Substitutions in a nanobody against the acetolactate synthase small subunit

A proline at the start of a helix marks one end of the binding site on the target, the acetolactate synthase small subunit from Actinomycetes. The helix presents a mostly hydrophobic face, and a beta strand runs beside it. All structures and binding outcomes described here are computed, not measured.

Target sequence: MTRHSLSLLLRNEPGALARIVVLFSSRGVDVESLSLAPVERGDLSRLDVVVDLQAGRTVVQLIKQLGRVVDVKNVVDRTHDEALELGA

Starting nanobody: EVQLVESGGGLVQPGRSLTLSCAASGFTSDDYLMGWYRQAPGKQRELVAAIFGHIKVYADSVKGRFTISRDNAKNSIYLQMNSLRPEDTALYYCARIDAGDETPSSYVWGQGTQVTVSS

This is the structural model for those sequences.
């Protein structure tokens, strides 16, 4: 298994979160954590997710699948950016 | 026929705990993304926590203090609220969060249960 940290930028629409969570469940993605925070622009939220991927699955494929979800505006792999966020 | 009934709200002092319950009827709650939202006076309704299968989502503001859970035998979801703060004061709503494929998404809401955290 490999651990990946992703950040998704979502519109504040009821279905966006639901479609993402259903996608993780239906693909058997092992979700370690999910947290949601508003961004300064009130119509958007950031969903921070940590997943564990089994051997043979790629985070690139998962990112592509997430990017096709309605009202997902951006998907960023932050796995290597954790040091910047832990600076405090 | 489809109904969500919240209970467990009340007045508590800061630092204390409450458990909210939401009983679902007319549908199987395990088939849907279920969640807790809250609305403080003058503010928009915001997500607190949600659950689907084994996957749990939390608002940053409550992560580490609140825990969502589900009891499929009772067709119910729960919100354990620990270390309550005055800013957690709000009307708490249970919700079924529908994901439409090509149609607008929608909610099914309960009536809400009031949580007041005050000295």
């Amino acid at each position: 298994m490999t651990r990946h940290s992703l950040s998704l930028l979502l519109r504040n629409e009821p279905g966006a979160l639901a479609r993402i969570v259903v996608l993780f469940s239906s693909r058997g993605v092992d979700v370690e954590s999910l947290s949601l925070a508003p961004v300064e622009r009130g119509d958007l939220s950031r969903l921070d997710v940590v997943v564990d991927l089994q051997a043979g699955r790629t985070v690139v494929q998962l990112i592509k699948q997430l990017g096709r979800v309605v009202d997902v505006k951006n998907v960023v792999d932050r796995t290597h950016d954790e040091a910047l966020e832990l600076g405090a | 026929e489809v109904q969500l009934v919240e209970s467990g709200g009340g007045l508590v002092q800061p630092g204390r705990s409450l458990t909210l319950s939401c009983a679902a009827s007319g549908f199987t709650s395990d088939d849907y993304l279920m969640g807790w939202y809250r609305q403080a006076p003058g503010k928009q309704r915001e997500l607190v926590a949600a659950i689907f299968g084994h996957i749990k989502v939390y608002a940053d503001s409550v992560k580490g203090r609140f825990t969502i859970s589900r009891d499929n035998a009772k067709n119910s979801i729960y919100l354990q609220m620990n270390s309550l703060r005055p800013e957690d004061t709000a009307l708490y709503y249970c919700a079924r969060i529908d994901a439409g494929d090509e149609t607008p998404s929608s909610y099914v809401w309960g009536q809400g249960t009031q949580v007041t955290v005050s000295s």

Residues are numbered sequentially along each chain, not by an antibody scheme. In the starting model, binder Leu33 in CDR1 and Phe52, Ile55 and Val57 in CDR2 cover the target helix from Leu17 to Ser25. Binder Tyr58 and Asp60 form backbone hydrogen bonds with the target strand, while CDR3 lies over target Pro14, Gly15, Ala18 and Arg19. Each variant is made from the running best and compared with it, beginning with this design.

The V57I variant is a poorer predicted binder. Binder Val57 sits against target Leu17 and Leu34, between helix and strand. Isoleucine keeps both contacts and reaches target Val21, while binder Ser105 loses its hydrogen bond to target Arg19. The extra methyl group may nudge the nanobody out of position.

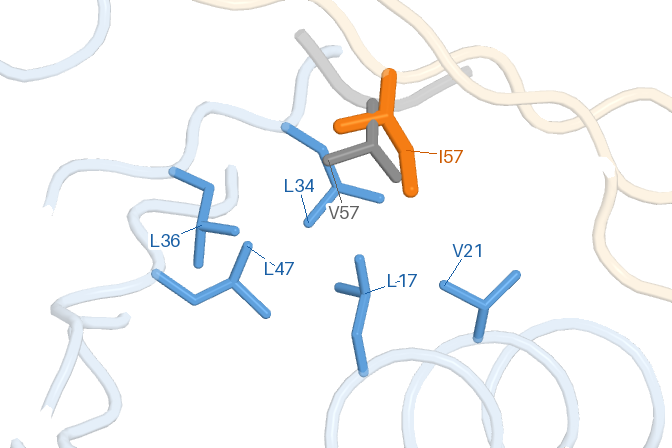
V57I, with the old side chain in gray, the new one in orange, and target Leu17, Val21 and Leu34 among the residues in blue. Only one of the repeated predictions is pictured each time, with dashes for its possible hydrogen bonds; the text goes by what most predictions agree on, which may be fewer bonds.

With L33I, G100Y and E102L together, computed binding goes down sharply. Binder Leu33 normally rests on target Leu17, Ala18 and Val21, while in CDR3 Gly100 grazes target Arg19 and Glu102 has no stable partner. The variant yields no reliable complex, and no single substitution can be blamed.

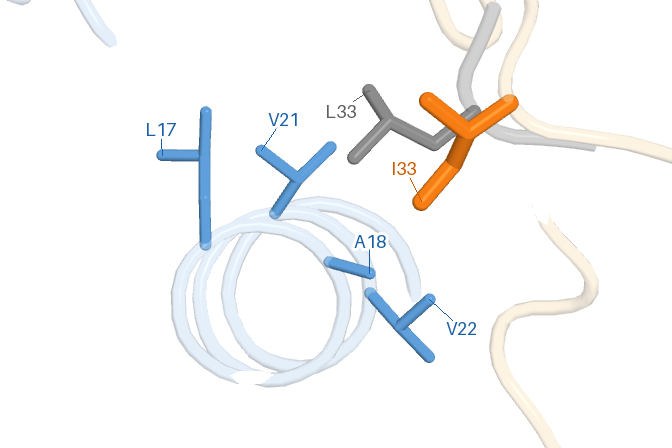
L33I beside target Leu17, Ala18, Val21 and Val22.

G53R, in CDR2, is expected to enhance affinity and joins the running best. The glycine has no lasting contact, and arginine only brushes target Ser25. Some contacts elsewhere disappear, including the bond from binder Ser105 to target Arg19, so the contacts do not explain the gain.

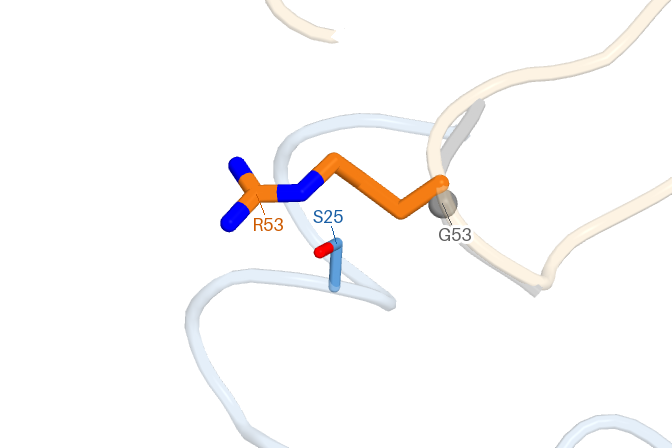
G53R near target Ser25.

On this new background, V57I again ranks worse. Isoleucine once more adds target Val21 to its neighbors. Binder Asp60 gains contacts with target Ser35 and Ala37 but also approaches target Asp48, where like charges may repel. More contact need not mean a better fit.

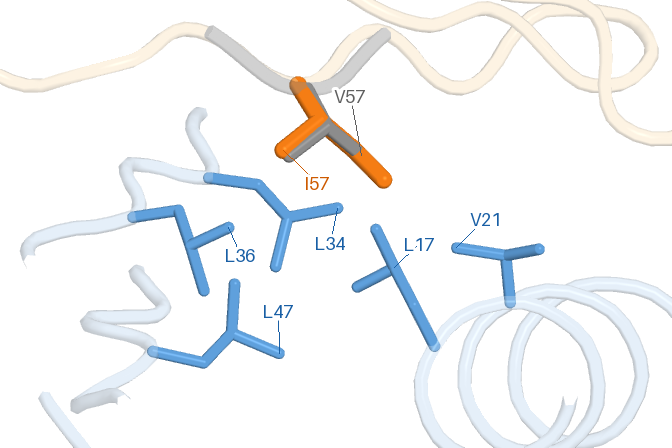
V57I among target Leu17, Val21, Leu34 and Leu36.

V57L is expected to reduce affinity greatly. Leucine touches target Leu17 and Leu34 just as valine does, so the partners alone give no explanation. A longer side chain may fit badly so close to the paired backbones.

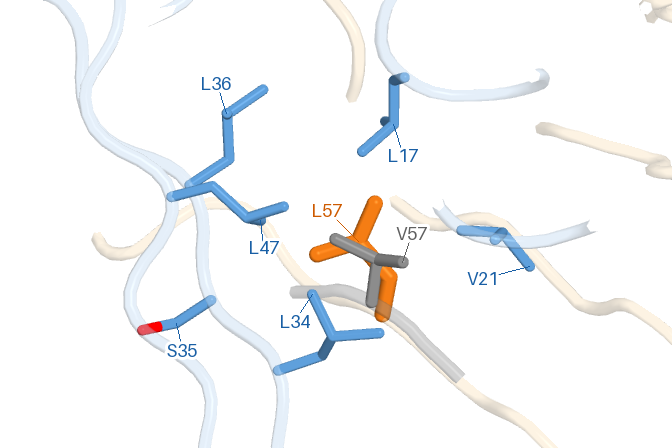
V57L with target Leu17, Val21 and Leu34 through Leu36.

Computed binding goes down with L33V. The shorter side chain keeps target Ala18 but no longer reaches Leu17. CDR3 also adjusts, and a backbone hydrogen bond to target Arg19 passes from binder Ala99 to Gly100. Leucine's reach probably helps bury the helix face.

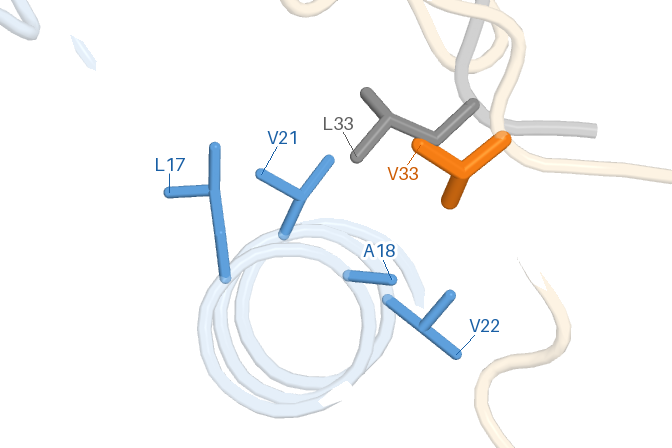
L33V facing target Leu17, Ala18, Val21 and Val22.

The CDR3 substitution S105P gives a much poorer predicted binder. Serine lies against target Pro14 and hydrogen bonds to the backbone of target Gly15, whereas the variant cannot be placed with confidence. Proline has neither a hydroxyl nor an amide hydrogen, and its ring may also distort the loop.

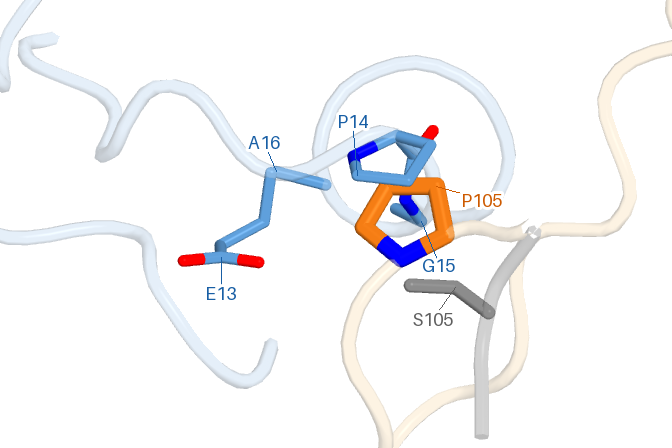
S105P overlaid on the earlier design's pose, beside target Glu13, Pro14, Gly15 and Ala16.

F52V ranks far worse. The ring of binder Phe52 spreads across target Val21, Val22 and Ser25, and with valine no dependable binding mode emerges. Valine is still hydrophobic but is probably too small to cover this stretch of helix.

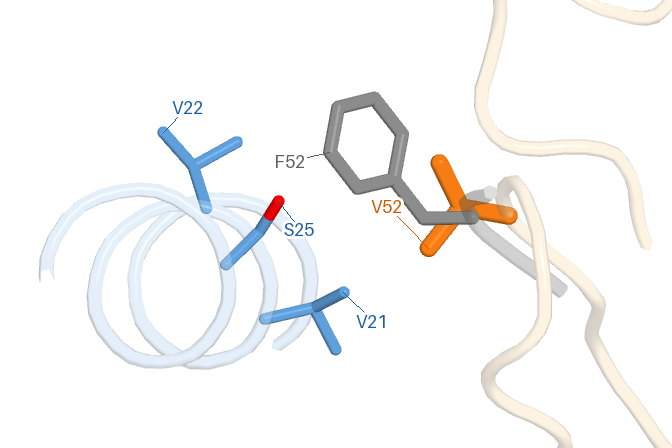
F52V opposite target Val21, Val22 and Ser25.

Combining Y58D, A59D and D98E sends computed binding steeply down. Beforehand, binder Tyr58 pairs its backbone with target Leu34 and Leu36, binder Ala59 skims that same Leu36, and binder Asp98 skims target Pro14 and Gly15. Afterward the placement is uncertain. Acidic groups are costly to bury near a hydrophobic strand, although the three effects cannot be separated.

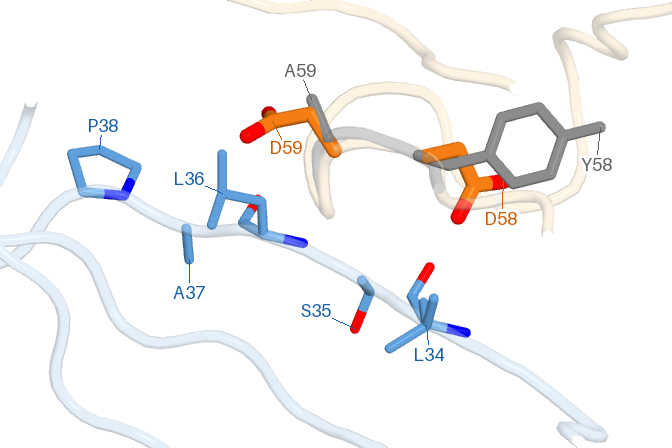
Y58D and A59D overlaid on the earlier design's pose, along target Leu34 through Pro38.

Y58F leaves predicted affinity about the same and is not kept. The backbone bonds to target Leu34 and Leu36 persist, and binder Ala99 picks up contact with target Ala18 and Arg19. The tyrosine hydroxyl appears dispensable, as suits an interaction made through the main chain.

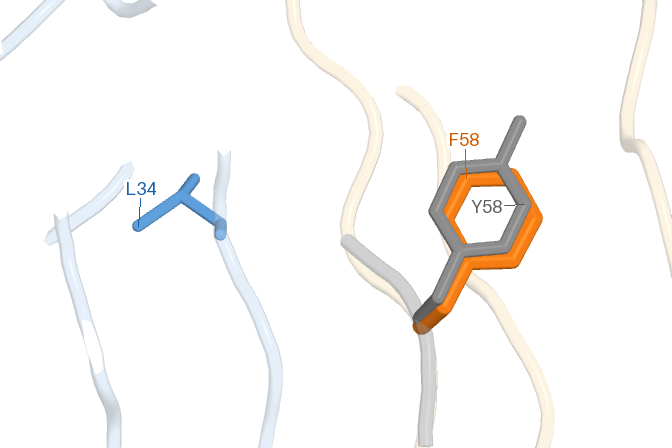
Y58F next to target Leu34.

V57M is a far poorer predicted binder. Valine's fit against target Leu17 and Leu34 gives way to a model with no trustworthy interface. Isoleucine, leucine and methionine all trail valine, which suggests a space with little room to spare.

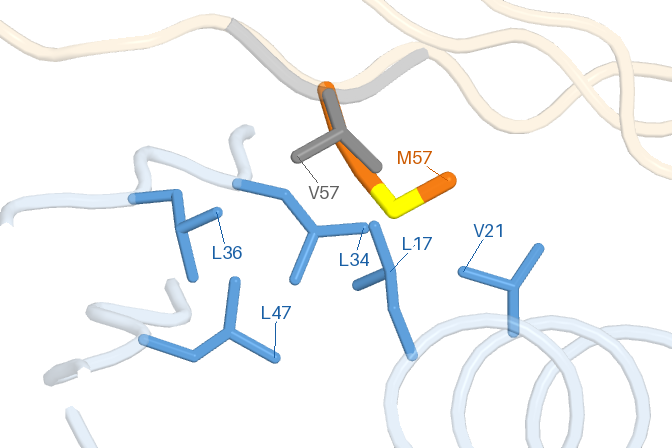
V57M overlaid on the earlier design's pose, near target Leu17, Val21 and Leu34.

Together, Y58P, A59Y and I97F are expected to reduce affinity severely. The original residues contact the target strand through binder positions 58 and, faintly, 59, and target Pro14 through position 97. The variant has no convincing docked arrangement. Proline removes an amide hydrogen used in strand pairing, but either new aromatic ring could also crowd the interface.

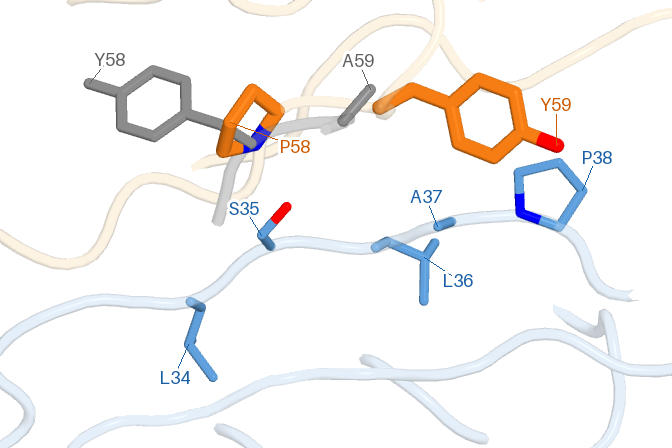
Y58P and A59Y alongside target Leu34 through Pro38.

D30I, in CDR1, ranks worse. Neither side chain holds a contact with the target. Elsewhere, binder Ser105 loses its bond to target Gly15 and binder Ala99 gains contact with target Ala18, so the effect may be indirect.

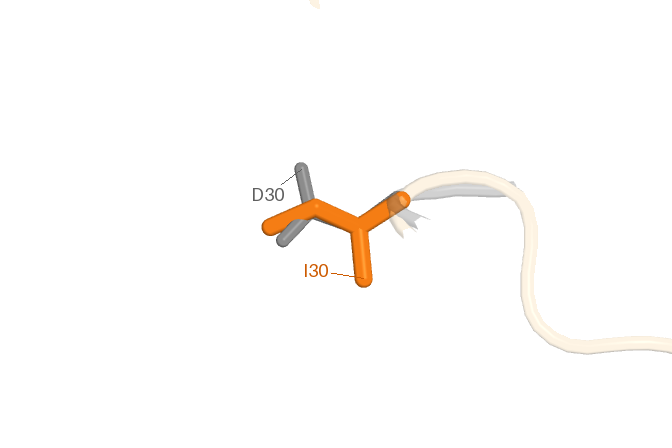
D30I, with no target residue close enough to draw.

Computed binding falls a long way with R53L, A59T and A99D. In the running best, binder Arg53 and Ala59 lightly touch target Ser25 and Leu36 respectively, and the backbone of binder Ala99 bonds to target Arg19. Aspartate near arginine might seem attractive, but this combination gives no reliable structure, and the cause remains unassigned.

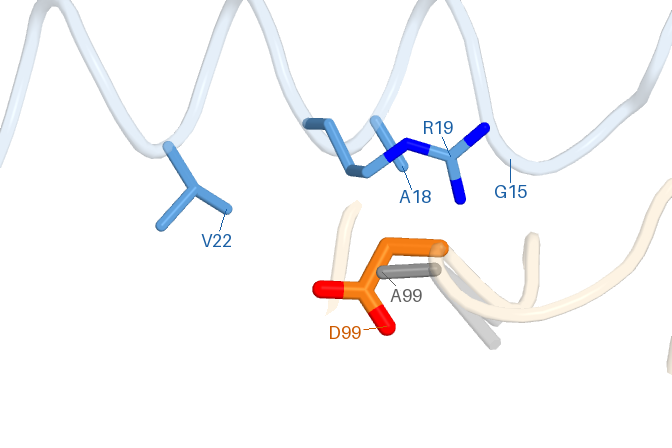
A99D overlaid on the earlier design's pose, near target Gly15, Ala18, Arg19 and Val22.

H54K makes a better predicted binder and is carried forward. Neither histidine nor lysine at this CDR2 position engages the target consistently, so contacts offer no explanation. Like G53R next door, it adds positive charge, though an electrostatic benefit is only a guess.

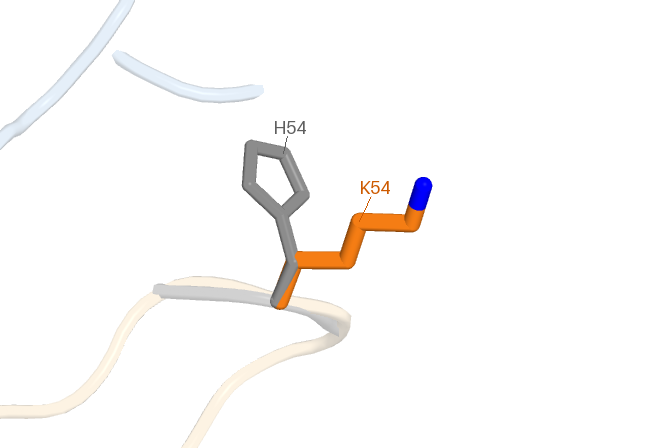
H54K, with no target residue within drawing distance.

With I97V, A99E and G100Q in CDR3, computed binding goes up, and all three enter the running best. Binder Val97 keeps target Pro14 and adds Ala18. Binder Glu99 retains the backbone bond to target Arg19 and now lies against Ala18, Arg19 and Val22, while binder Gln100 gives up glycine's glancing contact. Elsewhere, binder Tyr37 meets target Pro14, binder Leu47 meets target Leu17, and binder Tyr107 hydrogen bonds to target Glu13, although binder Ser105 leaves target Pro14. The loop seems to settle more closely on the helix, but the credit belongs to the set.

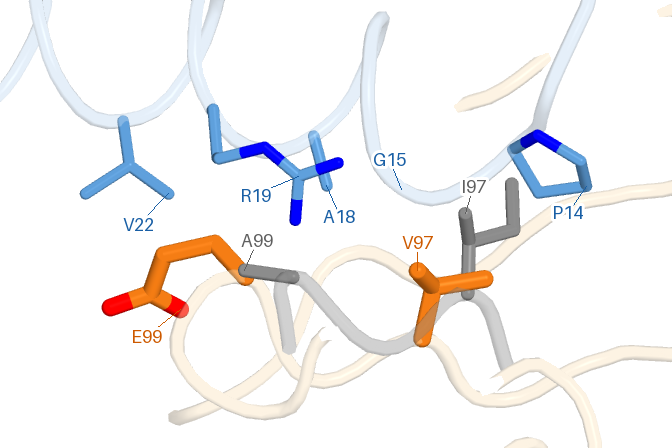
A99E and I97V with target Pro14, Gly15, Ala18, Arg19 and Val22.

The reversion E99A ranks about the same, so Glu99 stays. Alanine touches the same target residues, Ala18, Arg19 and Val22, and keeps the backbone bond. The glutamate's charge therefore seems unnecessary, which points to I97V, G100Q or both as the source of the preceding gain.

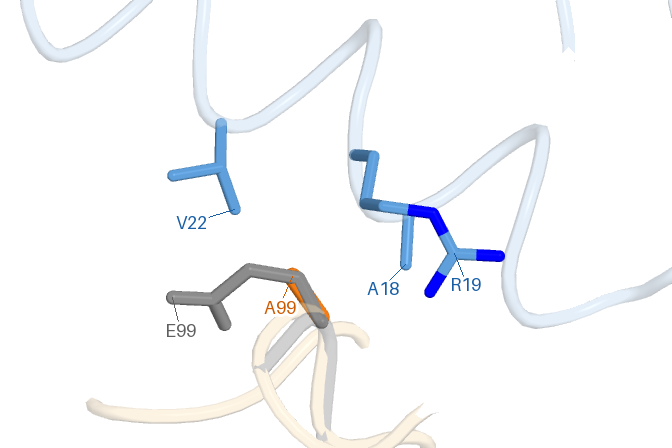
E99A against target Ala18, Arg19 and Val22.

Computed binding is essentially unchanged by Y58M, and tyrosine is retained. Methionine makes the same backbone bonds to target Leu34 and Leu36, so even the aromatic ring appears optional.

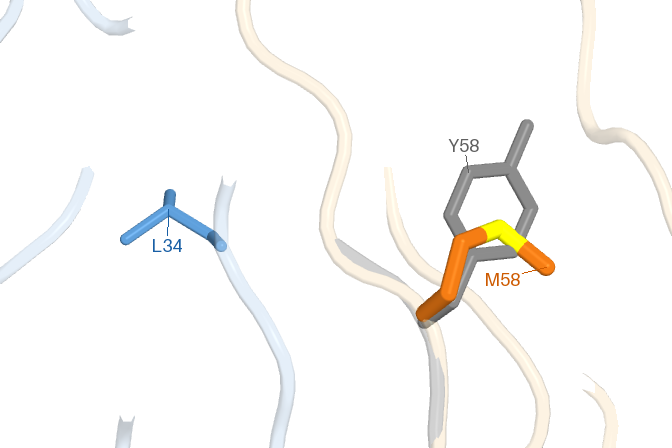
Y58M beside target Leu34.

F52S is expected to reduce affinity drastically. The ring covering target Val21, Val22 and Ser25 becomes a small polar group, and the nanobody has no well-defined placement. Together with F52V, this argues for a large hydrophobic surface here.

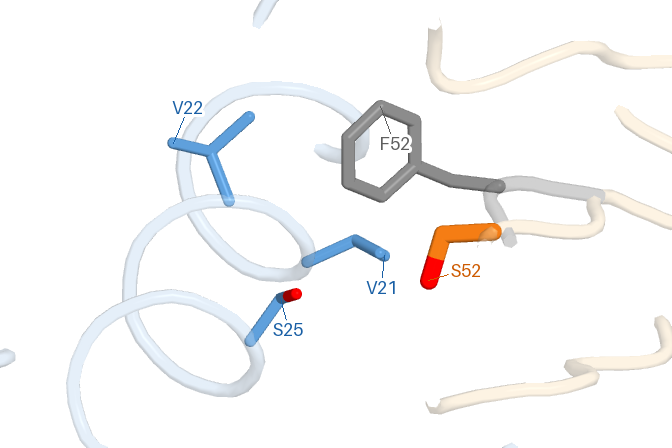
F52S facing target Val21, Val22 and Ser25.

The best design overall carries G53R, H54K, I97V, A99E and G100Q. It ranks far better than the start, and its interface is predicted with confidence.

Final nanobody: EVQLVESGGGLVQPGRSLTLSCAASGFTSDDYLMGWYRQAPGKQRELVAAIFRKIKVYADSVKGRFTISRDNAKNSIYLQMNSLRPEDTALYYCARVDEQDETPSSYVWGQGTQVTVSS

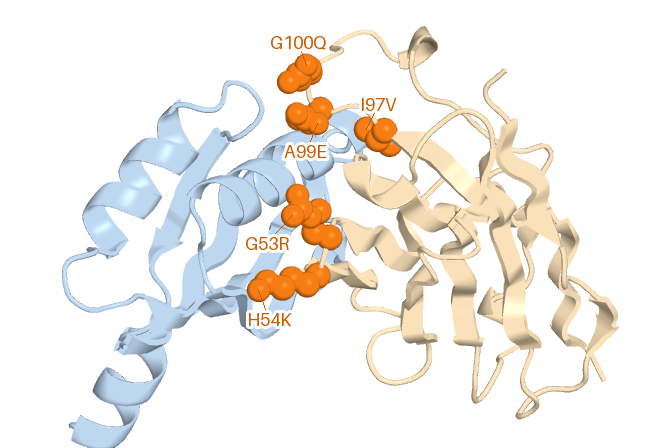
The whole final complex, with the target in pale blue, the binder in pale orange and side chains that differ from the start as orange spheres.

The predictions favor a binder that covers the target helix with hydrophobic side chains of closely matched size: leucine at binder position 33, phenylalanine at 52 and valine at 57, supported by Ile55, which is never varied. Along the target strand they favor backbone pairing through binder positions 58 and 60, with tyrosine, phenylalanine or methionine serving about equally at 58. Around target Pro14, the favored arrangement uses binder Tyr37, Val97 and Tyr107, while alanine or glutamate at binder position 99 offers its backbone to target Arg19. Basic residues are preferred at binder positions 53 and 54 despite little direct contact. The predictions argue against shrinking binder residues 33 or 52, enlarging 57, or placing proline at 105 or isoleucine at 30. Proline or aspartate at 58 is also suspect, though each appears only alongside other substitutions.